Mutating a nanobody against a pentapeptide repeat protein

A phenylalanine sits among leucines and a valine on the strands of this target, a pentapeptide repeat-containing protein from unclassified Spirochaetota. The binder is a 124-residue nanobody, numbered sequentially rather than by an antibody scheme. Nobody has measured binding here: all structures and outcomes are computed predictions.

Target sequence: MFLQTGCTSAGCGRPCAFLLETCLQHAADPGGYAALVREHLAGSSRLADLNLEGLEAEGLDFRGRRIRCLLLSRARLAGARFDDARIRLLFLDFASLTDCSFDGCKAHCLVLGGATMERCSFRGTDLLRCNFVGVRGRDCVFDGSDLYASRFTSAVLERASFHDCNLKRVRFEGASLSEVDFQASNAEEAFFE

Starting nanobody: QVQLVESGGGLVQPGGSLRLSCAASGFISDDMVLAWFRQAPGKEREGVSWLFLIVGYATYVDSVKDRFTISRHNANNTVYLQMNMLKPEDTAIYYCAALGGFFGYLLPEEYDYWGQGTQVTVSS

Here is the predicted structure of the unmutated complex.
Amino acid sequence: MFLQTGCTSAGCGRPCAFLLETCLQHAADPGGYAALVREHLAGSSRLADLNLEGLEAEGLDFRGRRIRCLLLSRARLAGARFDDARIRLLFLDFASLTDCSFDGCKAHCLVLGGATMERCSFRGTDLLRCNFVGVRGRDCVFDGSDLYASRFTSAVLERASFHDCNLKRVRFEGASLSEVDFQASNAEEAFFE
Amino acid sequence: QVQLVESGGGLVQPGGSLRLSCAASGFISDDMVLAWFRQAPGKEREGVSWLFLIVGYATYVDSVKDRFTISRHNANNTVYLQMNMLKPEDTAIYYCAALGGFFGYLLPEEYDYWGQGTQVTVSS
């Protein structure tokens, strides 16, 4: 289990952040941490087990990466790119995402439960059985995606596009959908009630 | 098949602490989520804490984030919820639950296995 090394700050029981001897909350230079992460990403094509919980960063580049387990729970990301990534397990639950892109990615275990998303793109993705439970999205695009059996239960979506998607067995129960477009999608095979 | 049995509930003063235990028997796989939920009188069951076994990640509802800690002891196959700085609004029946995988982990109706519950009462 990759989260076994504990924060060295007295009284803290949280796992260490990637490349640190503390959790991010107790980092000596939290403002410099994003640059450290960015440098690592530039040198690596495969991301195995990285604890980046709570990371605040702009412009992170995960494009084309093979991702085994990446913890970005509660992160605040602007302009992050995951285009064409191959994702086994990515946690973005309760994250804040602005202008982020996942275009062309294949994800088997993408967890976005409780996240907020503004102007995020998921064009042409393979997002089978992914978790969007309780997301709050605005101006997001899923066009051309295979979303089979994914869950948007209790989501709040405003001005979202699902053009030309596979929505078979997708769950929208309890969702609030405002100005959401399902053009050329099999919305009749999804669950809204 | 997983069976879950909670213990450790009781009556406590405001500001006090309790540690809940959930003894798990049967097959626990690394892809499961182990969670604590609670239900106050007249309210719907709500999530409190979640432990994702595959990575050891723990998360919490905001109202308890700095006061409660979920943990697991592999040797005795027990999940704990350490509850500190308890408030009267924490009064509820607390349930241990398990979900195969983590699709829909925020939704109580998605959980496959539940304990019987243990009462926590924080006096005013």

Each round mutates the parent, meaning the best nanobody so far.

1. Glycine 56 to glutamate and tyrosine 57 to aspartate in CDR2 accompany glycine 104 to asparagine in CDR3. The parent has no reliable pose to read contacts from. The likely effect is that binding gets weaker. The variant cannot be placed either, leaving the loss unexplained.

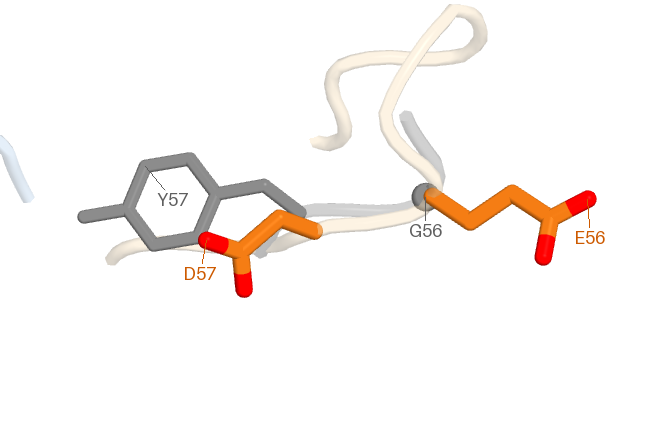
Tyrosine 57 to aspartate and glycine 56 to glutamate, with the old binder overlaid on the new pose, old side chains gray, new ones orange and no target residue (otherwise blue) near enough to draw. The close-ups each come from a single predicted structure, whose polar contacts are dashed; the text goes by what most predictions agree on, which may be fewer bonds.

2. Phenylalanine 103 to glutamine changes CDR3 of the same unplaced parent. The predicted grip on the target tightens greatly, and this becomes the parent. Gln103 lies against target Arg129 and Arg151, with a backbone hydrogen bond to Asn131. A polar amide plausibly suits these charged neighbors better than a phenyl ring.

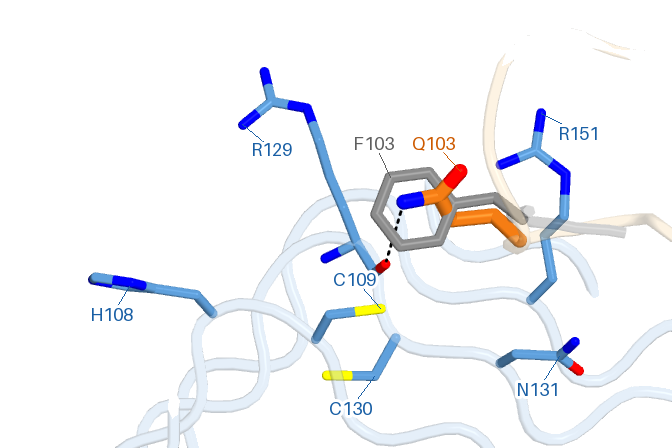
Phenylalanine 103 to glutamine, beside target Arg129, Asn131 and Arg151.

3. Leucine 106 to tyrosine alters a CDR3 contact with target Phe94, Gly113 and Val133. Predicted binding goes down sharply, so leucine stays. No dependable pose remains, perhaps because the larger, more polar ring cannot fit this hydrophobic patch.

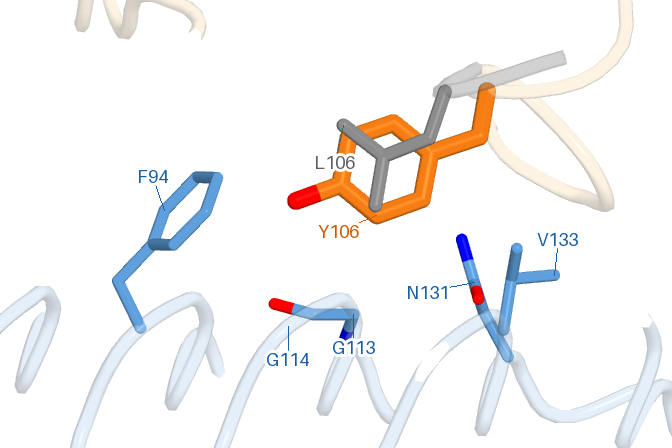
Leucine 106 to tyrosine, beside target Phe94, Gly113 and Val133.

4. Glutamine 103 to arginine replaces the residue lying against target Arg129 and Arg151. The modelled association is strongly disfavored relative to the parent. The pose becomes uncertain, and repulsion among the arginines is a reasonable guess at why.

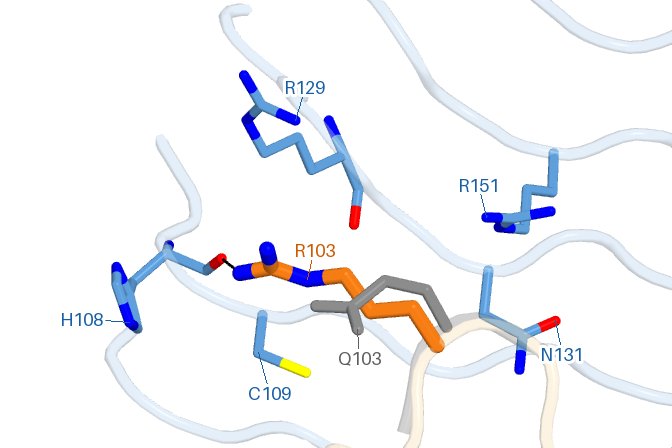
Glutamine 103 to arginine, near target Arg129 and Arg151.

5. Phenylalanine 102 to leucine changes a CDR3 residue touching target Leu89 and Cys109. The likely effect is that binding gets stronger, and the mutation is kept. Leu102 retains the backbone hydrogen bond to target Asn131 and meets Phe91, Cys109 and Val111. Its branched chain may nest better on these hydrophobic strands.

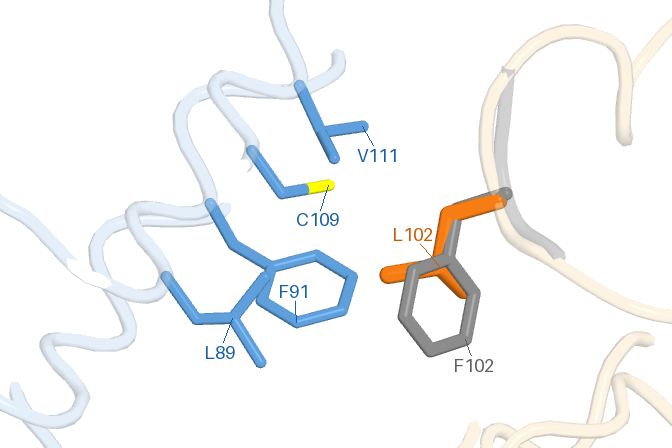
Phenylalanine 102 to leucine, among target Leu89, Phe91, Cys109 and Val111.

6. Glutamine 103 to phenylalanine restores the starting residue. In this parent, Gln103 also hydrogen bonds to the backbone of target Ala149. The computed grip loosens greatly, so glutamine stays. Phe103 touches both target arginines but lacks the bonds to Asn131 and Ala149, while binder Tyr105 leaves target Asp93. Packing alone seems insufficient here.

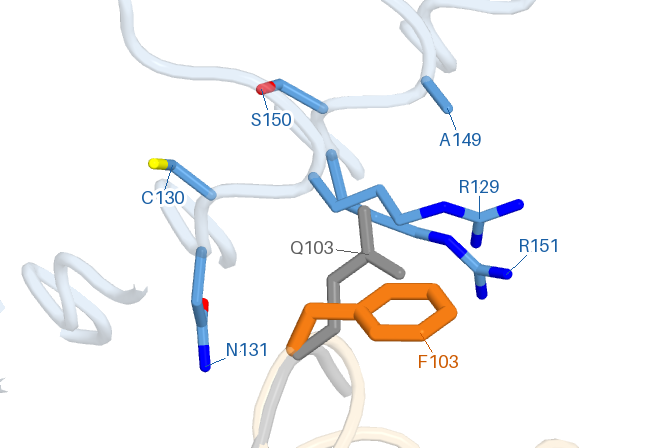
Glutamine 103 to phenylalanine, with target Arg129, Asn131, Ala149 and Arg151.

7. This round combines phenylalanine 52 to tyrosine and valine 55 to glutamate in CDR2 with glutamate 110 to serine in CDR3. Phe52 touches target Phe91, Val55 touches target Phe2, Cys69 and Phe91, and Glu110 forms a salt bridge with target Arg151. Predicted binding goes down, and the parent stands. Tyr52 keeps its contact, Glu55 pairs with target Arg88 but approaches the like-charged Asp49, and Ser110 reduces the bridge to a hydrogen bond. Other contacts shift too, so no single mutation can be blamed.

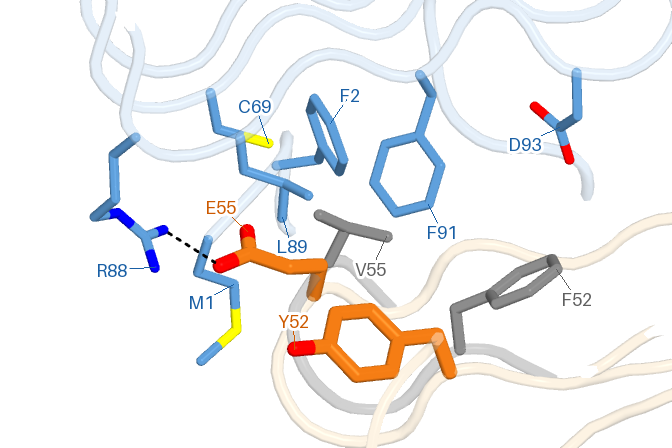
Valine 55 to glutamate and phenylalanine 52 to tyrosine, near target Cys69, Arg88 and Phe91.

8. CDR2 takes glycine 56 to tyrosine, tyrosine 57 to arginine and threonine 59 to serine. Tyr57 rests on target Glu53, Leu71 and Ser73, while Gly56 and Thr59 graze target Pro15 and Arg74, respectively. The modelled association is favored over the parent, and all three carry forward. Tyr56 meets target Gln4, Ser59 makes no lasting contact, and Arg57 lies along target Pro15 and Leu71 and forms a salt bridge with Glu53. That charge pair may help, though this round does not isolate it.

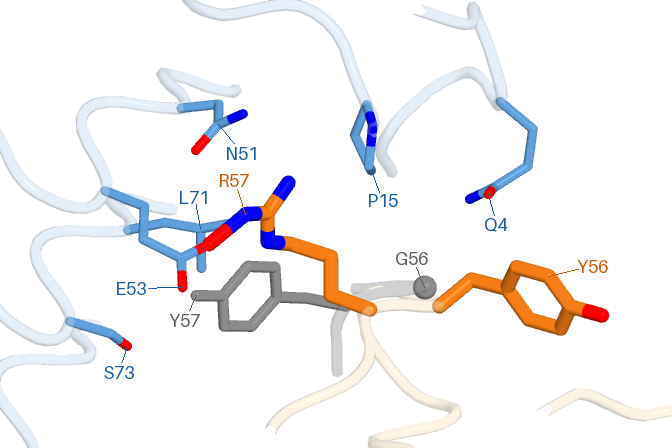
Tyrosine 57 to arginine and glycine 56 to tyrosine, with target Gln4, Pro15, Glu53 and Leu71.

9. Phenylalanine 52 to tryptophan enlarges the ring against target Phe91. The likely effect is that binding gets much weaker. Trp52 additionally reaches target Asp93, and contacts appear elsewhere, but binder Leu102 loses target Val111. The bulk may unseat neighboring packing.

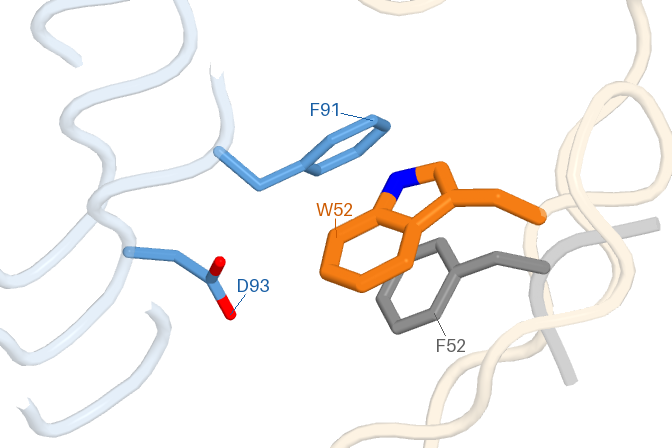
Phenylalanine 52 to tryptophan, beside target Phe91 and Asp93.

10. Tyrosine 56 to phenylalanine removes the hydroxyl from the ring touching target Gln4. The predicted grip neither tightens nor loosens appreciably, so tyrosine stays. Phe56 makes the same contact, suggesting the hydroxyl adds little.

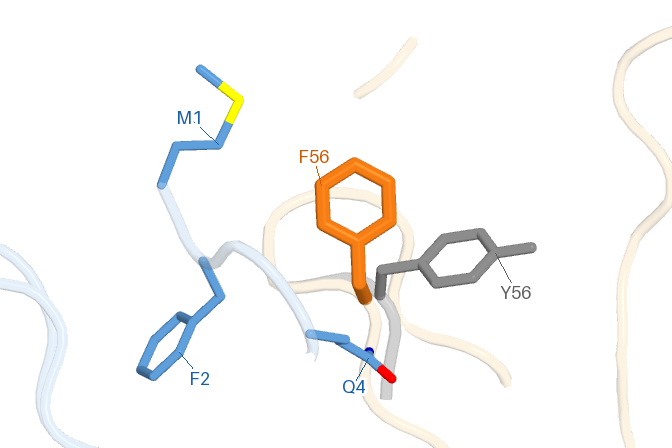
Tyrosine 56 to phenylalanine, near target Phe2 and Gln4.

11. Leucine 107 to phenylalanine changes a CDR3 contact with target Val133 and Thr153. Computed binding goes down steeply. Phe107 keeps target Val133 but trades Thr153 for Gly134 and Ser154, possibly because the ring cannot sit where leucine does.

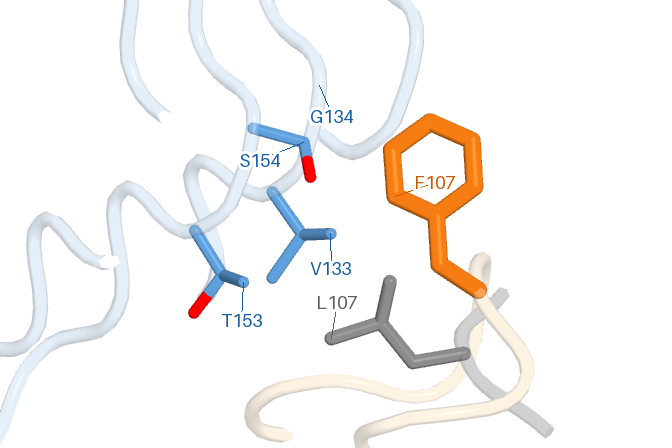
Leucine 107 to phenylalanine, with target Val133, Gly134, Thr153 and Ser154.

12. Phenylalanine 52 to leucine puts an aliphatic chain opposite target Phe91. The modelled association is strongly disfavored relative to the parent. Leu52 keeps that contact, but binder Tyr56 and Tyr105 lose their packing against target Gln4 and Asp93. The phenyl shape may help seat both loops.

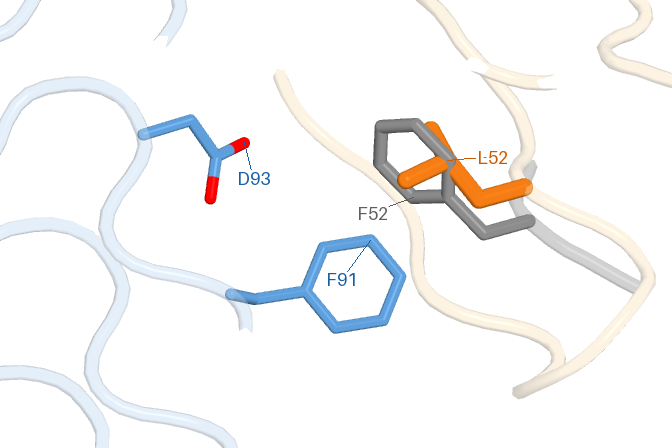
Phenylalanine 52 to leucine, beside target Phe91 and Asp93.

13. Tyrosine 56 to asparagine swaps the ring on target Gln4 for a small amide. The likely effect is that binding gets neither stronger nor weaker, and the parent stands. Asn56 only brushes Gln4, so this contact appears dispensable.

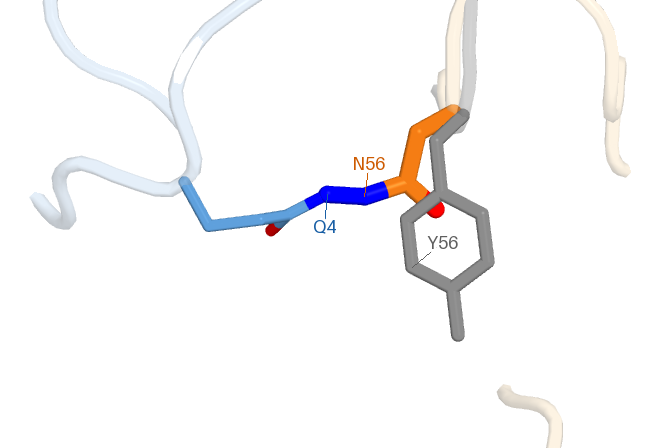
Tyrosine 56 to asparagine, beside target Gln4.

14. Valine 55 to phenylalanine enlarges a residue touching target Phe2, Leu71 and Phe91. The predicted grip loosens greatly. Phe55 adds target Cys69 and Leu89, yet binder Tyr56 and Tyr105 lose target Gln4 and Val111. The ring may prop the surfaces apart.

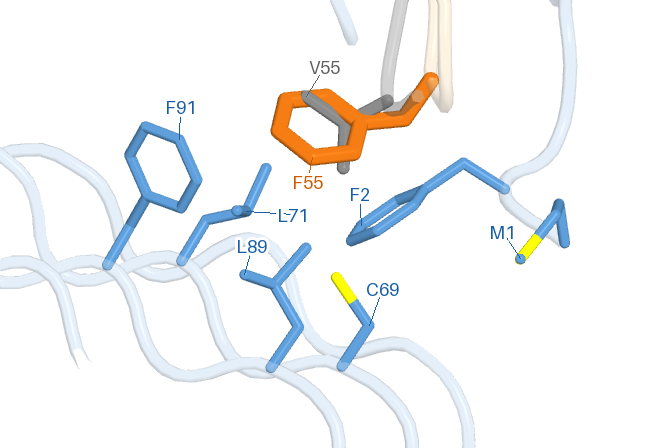
Valine 55 to phenylalanine, among target Phe2, Cys69, Leu71, Leu89 and Phe91.

15. Phenylalanine 52 to aspartate replaces the ring on target Phe91 with an acid. Expected binding goes down sharply. Asp52 hardly reaches Phe91, and binder Tyr56 loses target Gln4. A short, charged group is probably a poor partner for an aromatic surface.

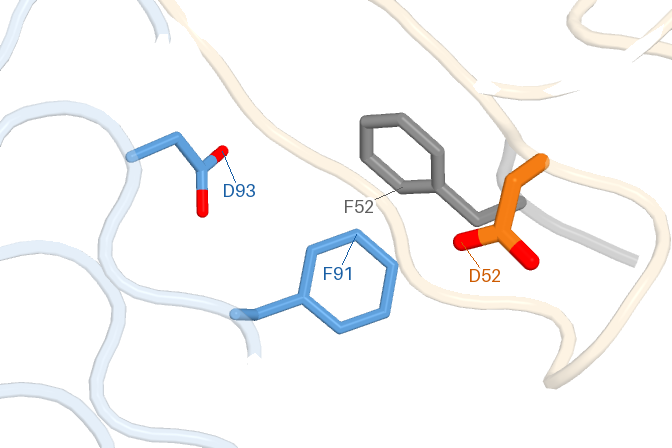
Phenylalanine 52 to aspartate, beside target Phe91 and Asp93.

16. Arginine 57 to phenylalanine changes the residue touching target Pro15 and Leu71 and paired with Glu53. The modelled association is disfavored relative to the parent. Phe57 rests against target Asn51, Glu53 and Leu71 without a salt bridge, and binder Asp66 loses its bridge to target Arg14. This suggests the positive charge matters, although other contacts also move.

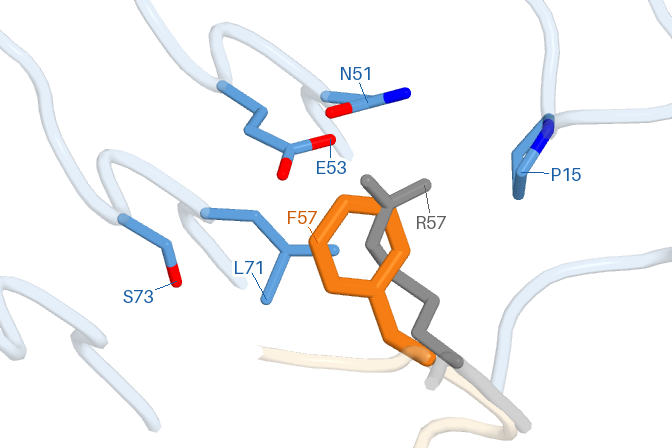
Arginine 57 to phenylalanine, with target Pro15, Asn51, Glu53 and Leu71.

17. Isoleucine 54 to leucine in CDR2 joins valine 55 to tyrosine and glutamine 103 to aspartate. Ile54 touches target Leu89, Val55 the patch around target Phe91, and Gln103 target Arg129 and Arg151. The likely effect is that binding gets much weaker. Leu54 only skims the target, Tyr55 spreads as Phe55 does, and Asp103 gains a salt bridge to target Arg151 but loses Arg129. Bulk at 55 is a suspect, but the effects cannot be separated.

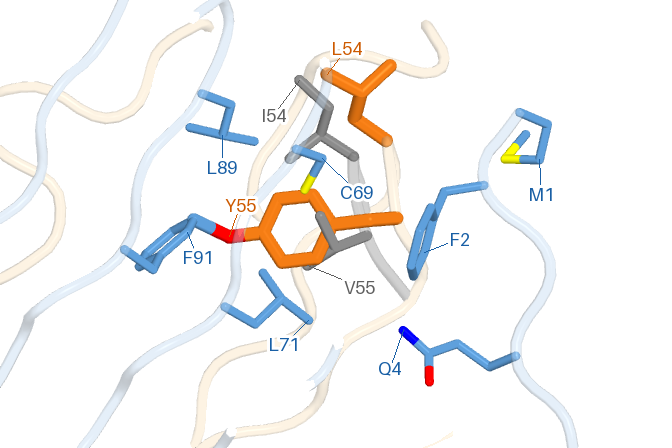
Valine 55 to tyrosine and isoleucine 54 to leucine, near target Phe2, Leu71, Leu89 and Phe91.

The best design comes from round 8 and is predicted to bind far better than the start. It carries Tyr56, Arg57, Ser59, Leu102 and Gln103.

Final nanobody: QVQLVESGGGLVQPGGSLRLSCAASGFISDDMVLAWFRQAPGKEREGVSWLFLIVYRASYVDSVKDRFTISRHNANNTVYLQMNMLKPEDTAIYYCAALGGLQGYLLPEEYDYWGQGTQVTVSS

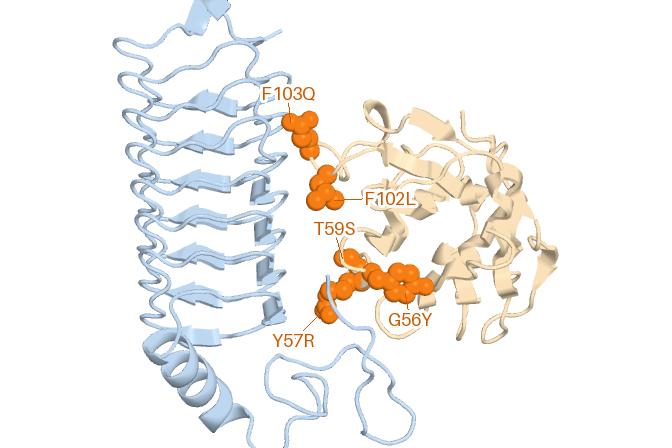
The final complex, with the target pale blue, the binder pale orange and side chains that differ from the start as orange spheres.

The predictions favor closely sized hydrophobic side chains over the target's strands and adjoining loops. Binder Phe52, Val55 and Leu102 surround target Phe91, while binder Leu106 and Leu107 cover target Val133. Position 52 prefers phenylalanine to tryptophan, leucine or aspartate.

Around that patch, they favor polar partners: a neutral, hydrogen-bonding glutamine at 103 beside target Arg129 and Arg151, and arginine at 57 opposite target Glu53. Binder Asp62, Asp66 and Glu110 pair with target Arg74, Arg14 and Arg151, and binder Tyr105 hydrogen bonds to target Asp93, though none is tested alone. Position 56 accepts tyrosine, phenylalanine or asparagine.

On these predictions, avoid arginine or phenylalanine at 103 and aromatic rings at 55, 102, 106 and 107. A larger side chain can touch more of this target and still lower predicted binding.